User: What is the target, and where does the binder sit on it?
Target sequence: MSTHVSTQAEAIQCEADGFEFEAVPGRTLMQALKDTGFDIEASCEGCLVCATCHVVLAPEWYERLGPPAADEQALLDCLAVTSPTSRLSCQIVLASEMHGLSVEIPR
Starting nanobody: QVQLVESGGGLVQAGGSLRLSCAASGITSRLSAMAWYRQDPGKQRALVARILSSGRTDYDDSVKGRFTISRDNAKNTVHLQMNSLKPEDTAVYYCNAEDPKDRENYWGQGTQVTVSS

Predicted complex (target, then binder):
Amino acid sequence: MSTHVSTQAEAIQCEADGFEFEAVPGRTLMQALKDTGFDIEASCEGCLVCATCHVVLAPEWYERLGPPAADEQALLDCLAVTSPTSRLSCQIVLASEMHGLSVEIPR
Amino acid sequence: QVQLVESGGGLVQAGGSLRLSCAASGITSRLSAMAWYRQDPGKQRALVARILSSGRTDYDDSVKGRFTISRDNAKNTVHLQMNSLKPEDTAVYYCNAEDPKDRENYWGQGTQVTVSS
Repeated sequence: MSTHVSTQAEAIQCEADGFEFEAVPGRTLMQALKDTGFDIEASCEGCLVCATCHVVLAPEWYERLGPPAADEQALLDCLAVTSPTSRLSCQIVLASEMHGLSVEIPR
Repeated sequence: QVQLVESGGGLVQAGGSLRLSCAASGITSRLSAMAWYRQDPGKQRALVARILSSGRTDYDDSVKGRFTISRDNAKNTVHLQMNSLKPEDTAVYYCNAEDPKDRENYWGQGTQVTVSS
């Protein structure tokens, strides 16, 4: 029954590699992926000294969220393989307007 | 290895009910989603009902109000309660599970549901 829209105001729907999950705004995408059980490495736990939380955003989401800041870009540049829409998931703080966020987790 | 075993299929009269069950074994992580798909001869498998670990459900329009999916996360089981069955519900039903750890979809062997008029 969908008449209780207000009961879902805090959670948003996301997907990674086509696998849907729910996430709470205010957390990073990295944390939401780990909490769901995705095998995403986060060696520095978001301290921006590694790029192990690398994700590839769907193009529309990259346009909406924008490119990485300089220090994030520098880490991404150290990766052997990236995409034009690569981001570090630890640098993406989830917000309610991100309902439908779609990413791929590189292997 | 994750293995999915379906049960509960069979022959039933139109208007009757069946309850499909699926048990997942070999799980080392939480499954993000479990689902039931159906396959008609010569066609691709089609989603019937899906349930996320959060409890959120999605149903094909043709079964809304008649079928209910539920899951027991502690036992890694998923059920499909099929009420008000129609002859067009006749198909092989497959259990599906999504494991976010290896990003794989796992499938059962299928169970036949036959609804006679």

Advisor: The target is a 2Fe-2S ferredoxin from Comamonadaceae. The site includes its strand residues Phe19 to Glu22, the helical stretch Lys34 to Thr36, and nearby loops carrying Asp17, Phe38 and Arg107. All structures and binding effects here are computed, not measured. Numbering is sequential along each chain, without an antibody scheme. Each candidate is compared with the reference, the best design so far.

User: What does tyrosine in place of the binder's Leu52, in CDR2, do?

Advisor: It is computed to be unfavorable. Leucine rests against the target's Glu20, whereas the tyrosine candidate cannot be placed reliably. The larger ring may not fit.

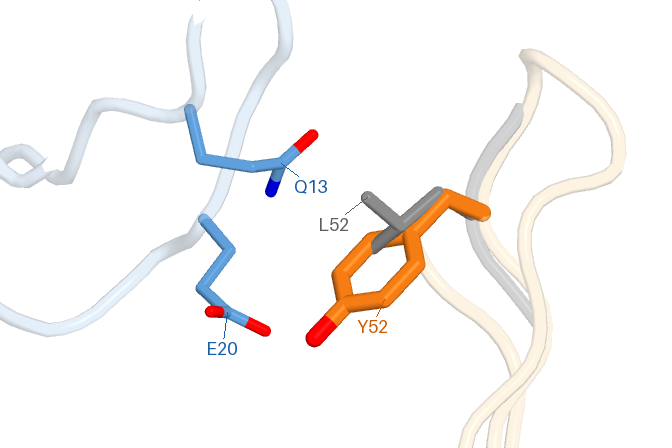
Tyrosine in place of Leu52, overlaid on the earlier pose near target Gln13 and Glu20, with the old side chain gray, the new orange and target residues blue. Each close-up shows one of several predicted models, with close polar atoms joined by dashes; the discussion ignores those that don't recur across predictions.

User: And tryptophan in place of Arg103, in CDR3?

Advisor: Predicted affinity falls. Arginine forms a salt bridge with the target's Asp17, hydrogen-bonds to its Ile105 backbone and lies against Phe19, Phe38 and Arg107. Tryptophan yields no dependable pose, perhaps because it cannot supply that charge pairing.

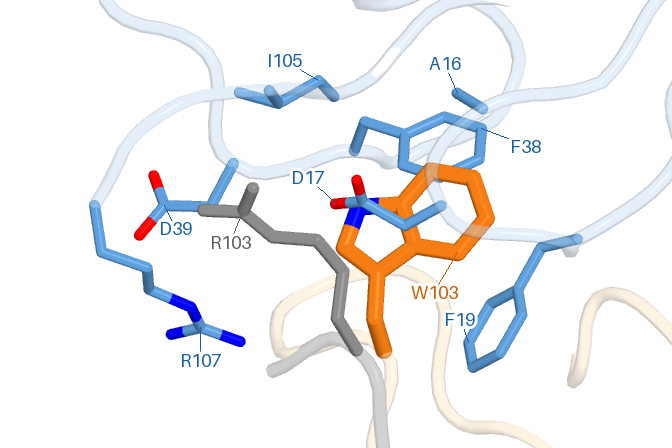
Tryptophan in place of Arg103, overlaid on the earlier pose near target Asp17, Phe38 and Arg107.

User: How about tryptophan in place of neighboring Glu104?

Advisor: This is a poorer predicted binder, with an uncertain pose. Glutamate only grazes the target's Phe19, so the contacts offer little explanation.

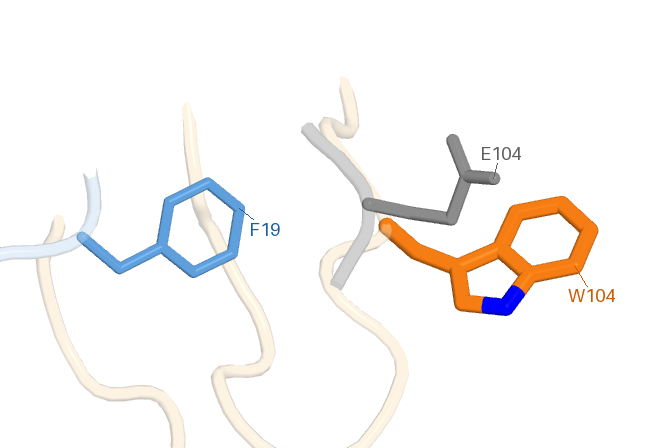
Tryptophan in place of Glu104, overlaid on the earlier pose near target Phe19.

User: What about valine in place of Arg56, in CDR2?

Advisor: It is predicted to be deleterious. Arginine lies against the target's Gln13 and pairs with Glu20. Short, uncharged valine cannot form that salt bridge, which may be why no convincing pose emerges.

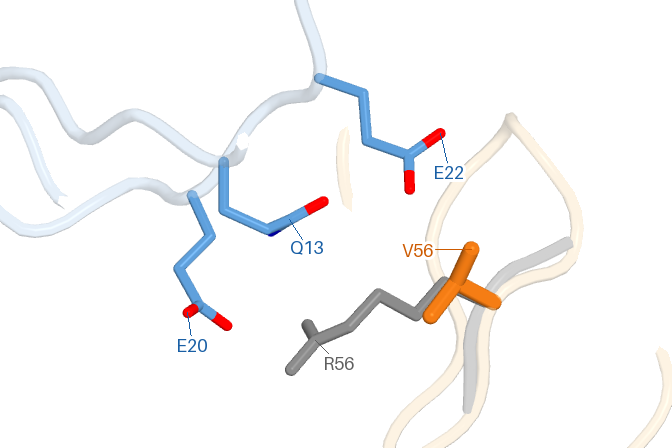
Valine in place of Arg56, overlaid on the earlier pose near target Gln13, Glu20 and Glu22.

User: And arginine in place of Glu104?

Advisor: Predicted affinity rises, and this becomes the reference. Both side chains merely brush the target's Phe19. The charge reversal might suit this acidic site, but no new contact accounts for the gain.

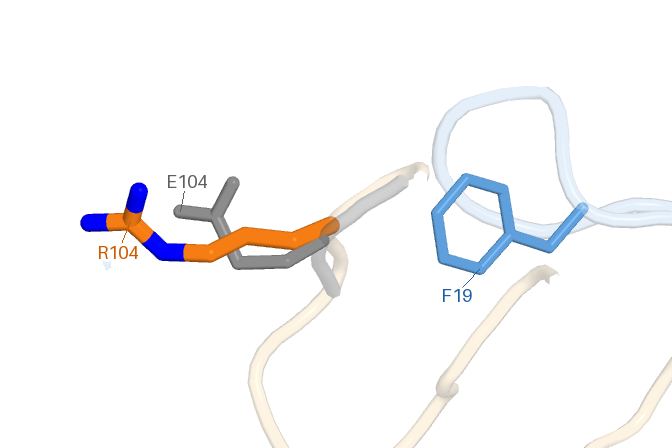
Arginine in place of Glu104, near target Phe19.

User: What happens with glutamate in place of Arg56 plus phenylalanine in place of Pro100, in CDR3?

Advisor: Predicted affinity falls sharply, and the pose is unreliable. In the reference, Arg56 hydrogen-bonds to the target's Gln13 and pairs with Glu20, while Pro100 nestles against Gly37 and Phe38. Glutamate could repel Glu20 and phenylalanine could crowd the loop, but their effects cannot be separated.

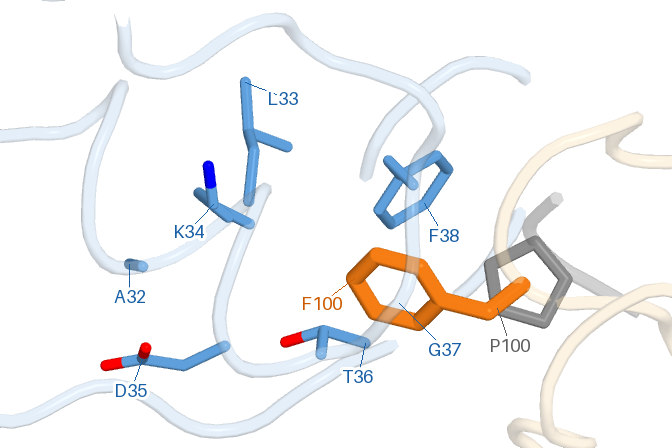
Phenylalanine in place of Pro100, overlaid on the earlier pose near target Gly37 and Phe38.

User: How does isoleucine in place of Leu52 fare?

Advisor: It is a far poorer predicted binder, with no trustworthy pose. Isoleucine matches leucine in size but branches nearer the backbone, suggesting that shape matters against the target's Glu20.

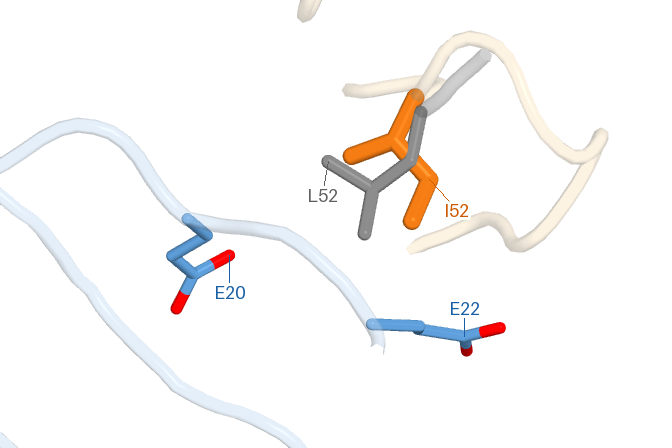
Isoleucine in place of Leu52, near target Glu20 and Glu22.

User: And leucine in place of Ser32, in CDR1?

Advisor: The edit is computed to be strongly unfavorable. Serine lightly touches the target's Phe19, Glu20 and Thr36. With leucine the placement becomes uncertain, possibly for lack of room.

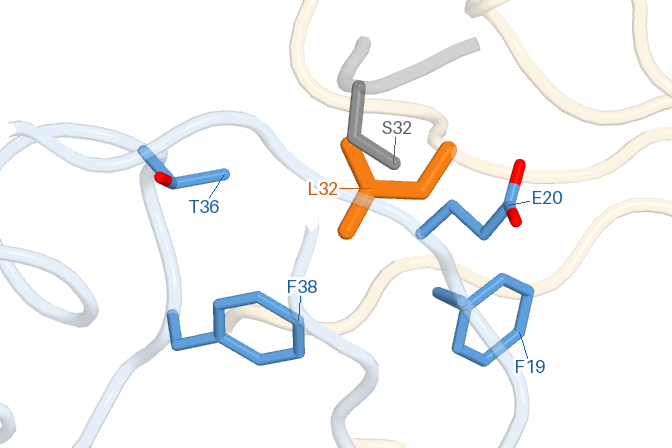
Leucine in place of Ser32, near target Phe19, Glu20 and Thr36.

User: What about lysine in place of both Arg30, in CDR1, and Arg50, in CDR2?

Advisor: The pair is predicted to be beneficial and is carried forward. In the reference, Arg30 only skims the target's Asp35 and Thr36, and Arg50 its Glu20. Now Lys30 hydrogen-bonds to the Asp35 backbone and Lys50 forms a salt bridge with Glu20.

Elsewhere, the binder's Leu52 gains contact with Phe21, its Arg56 loses the Glu20 bridge, and its Asp58 no longer sits close to the like-charged Glu20. The lysines may position their charges better, though neither can be credited alone.

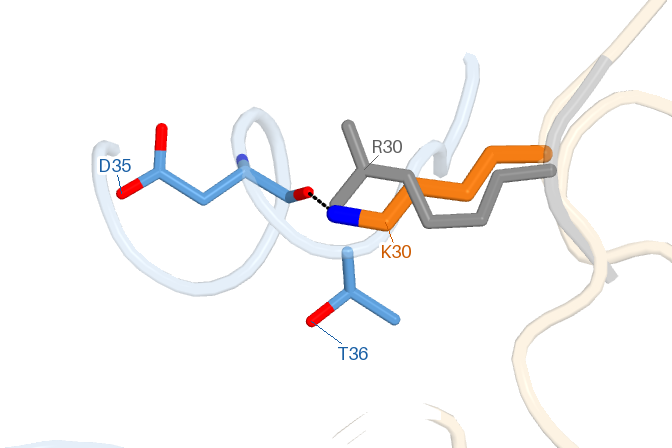
Lysine in place of Arg30, near target Asp35 and Thr36.

User: And proline in place of Leu52?

Advisor: It is predicted to be strongly deleterious. Leucine now covers the target's Glu20 and Phe21, while proline leaves the pose unresolved. Its ring probably lacks the reach and may distort the backbone.

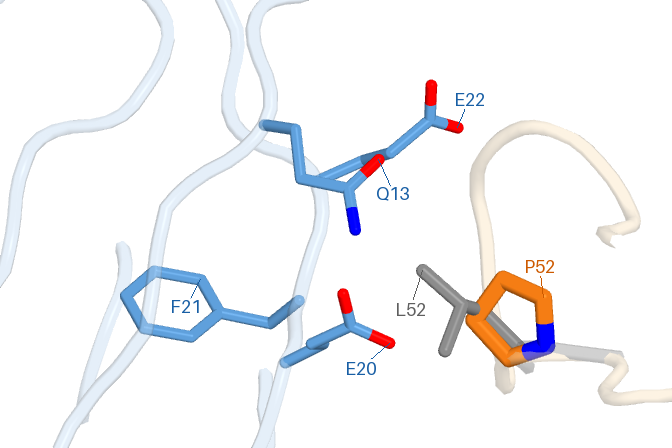
Proline in place of Leu52, overlaid on the earlier pose near target Glu20 and Phe21.

User: What about leucine in place of Pro100 with arginine in place of Lys101?

Advisor: This is a much poorer predicted binder, without a credible pose. Pro100 fits against the target's Thr36, Gly37 and Phe38, and Lys101 makes a backbone-to-backbone hydrogen bond with Gly37. Losing proline's rigidity might loosen CDR3, but either edit could be responsible.

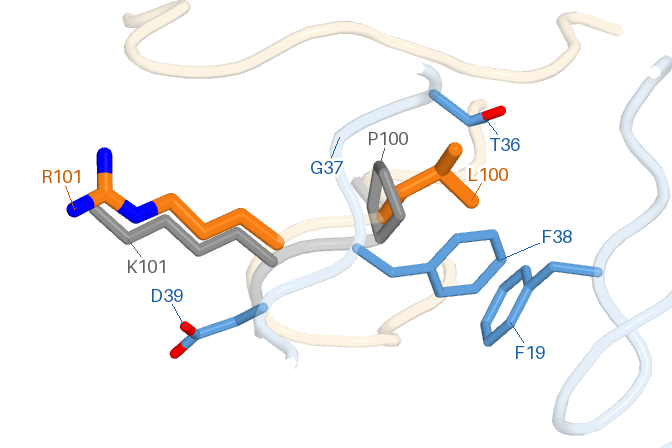
Leucine in place of Pro100 and arginine in place of Lys101, near target Thr36, Gly37 and Phe38.

User: How about serine in place of Asp99, in CDR3?

Advisor: It is computed to be favorable and joins the reference. Either residue makes only marginal contact with the target's Phe19, so the effect seems indirect. The binder's Lys30 gains packing against Thr36 and Gly37, and Lys101 against Asp39, while Pro100 loses it with Thr36, and Arg103 with Asp17 and Ile105. Removing a negative charge may help the loops settle on this acidic surface.

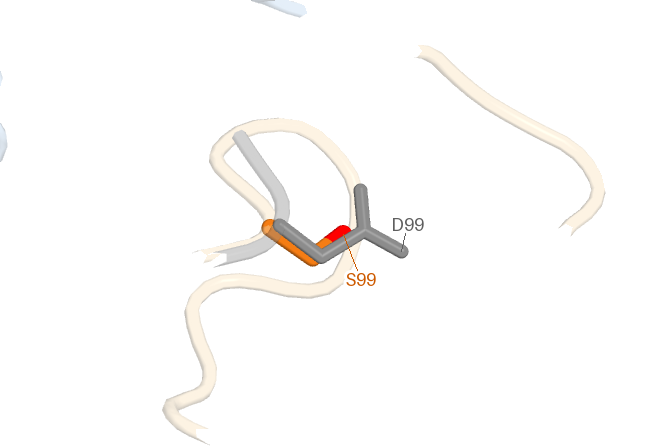
Serine in place of Asp99, with no target residue close enough to be drawn.

User: And glycine in place of Ser32?

Advisor: Predicted affinity falls steeply. Glycine keeps none of serine's light target contacts consistently. The binder's Lys30 and Lys101 lose their new packing, although Leu52 picks up Glu22, Pro100 regains Thr36 and Arg103 regains Ile105. Since leucine also fares badly, serine may steady the loop while taking little space.

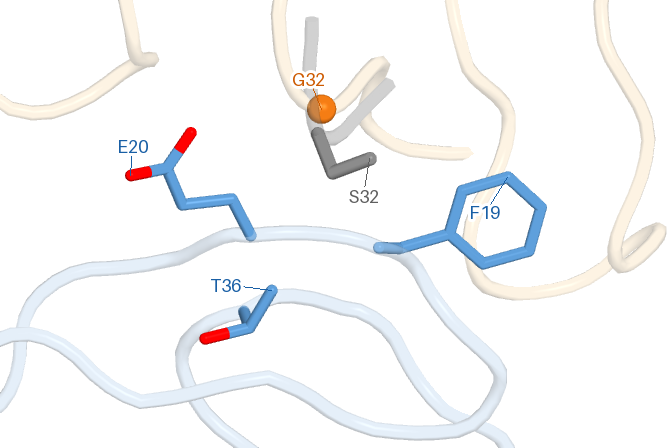
Glycine in place of Ser32, near target Phe19, Glu20 and Thr36.

User: What about arginine in place of Lys50 with phenylalanine in place of Leu52?

Advisor: The combination is computed to be unfavorable. Lysine's salt bridge to the target's Glu20 disappears, and arginine finds no lasting partner. Phenylalanine keeps leucine's contact with Glu20 but not with Phe21. Either loss could contribute.

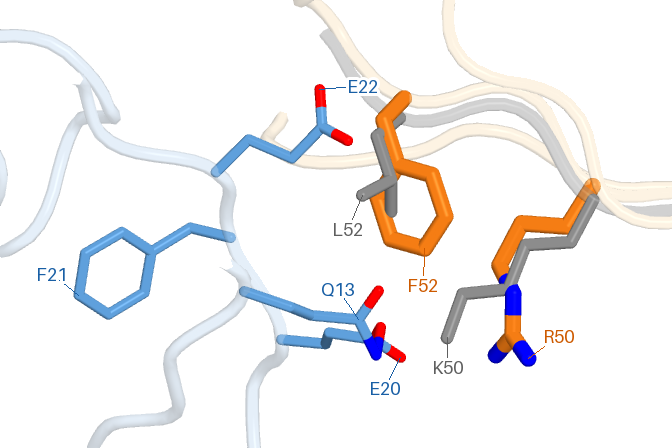
Arginine in place of Lys50 and phenylalanine in place of Leu52, near target Glu20 and Phe21.

User: And phenylalanine in place of Arg104?

Advisor: It is predicted to be neutral, so arginine stays. Both just graze the target's Phe19. Positive charge therefore seems dispensable here, and the contacts do not explain why phenylalanine is tolerated when tryptophan is not.

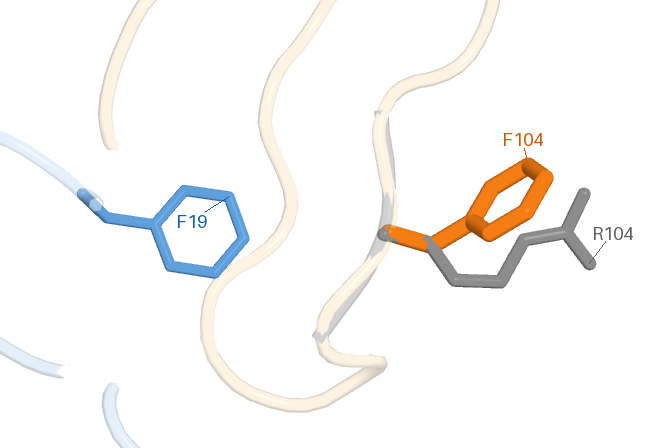
Phenylalanine in place of Arg104, near target Phe19.

User: What does asparagine in place of Arg56 do?

Advisor: Predicted affinity falls. In the current reference, arginine hydrogen-bonds to the target's Gln13 and forms salt bridges with Glu20 and Glu22. Asparagine only leans on Glu22. As with valine, the missing length and positive charge are the likely cause.

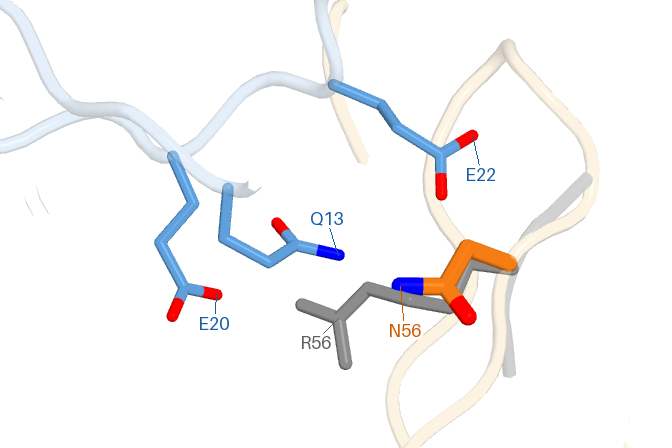
Asparagine in place of Arg56, near target Gln13, Glu20 and Glu22.

User: Which design is best overall?

Advisor: The one with lysine in place of Arg30 and Arg50, serine in place of Asp99 and arginine in place of Glu104. It is a far better predicted binder than the start, with moderate confidence in the modelled interface.
Final sequence: QVQLVESGGGLVQAGGSLRLSCAASGITSKLSAMAWYRQDPGKQRALVAKILSSGRTDYDDSVKGRFTISRDNAKNTVHLQMNSLKPEDTAVYYCNAESPKDRRNYWGQGTQVTVSS

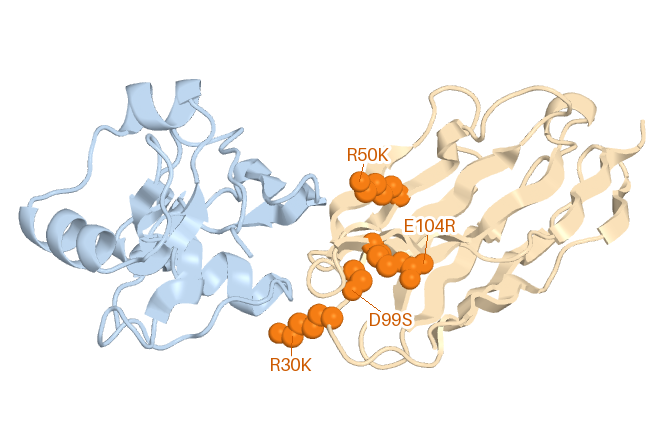
The final complex, with the target pale blue, the binder pale orange and side chains that differ from the start as orange spheres.

User: So what does this target want from a binder?

Advisor: The predictions favor long, positive side chains facing its acids: the binder's Lys50 at Glu20, Arg56 at Glu20 and Glu22, and Arg103 at Asp17. Polar support comes from Lys30 at the Asp35 backbone and Ser54 at Glu22. For packing, they favor Leu52 against Glu20 and Phe21, with Glu98 on Phe19, Pro100 on Gly37 and Phe38, and Lys101 on Asp39, although these CDR3 residues are never varied alone.

At the binder's margins, they favor small, polar serine at 32 and 99, and arginine or phenylalanine at 104. They argue against acids at 99 and 104, tryptophan at 103 or 104, shorter uncharged residues at 56, leucine or glycine at 32, and replacing Leu52, even with isoleucine.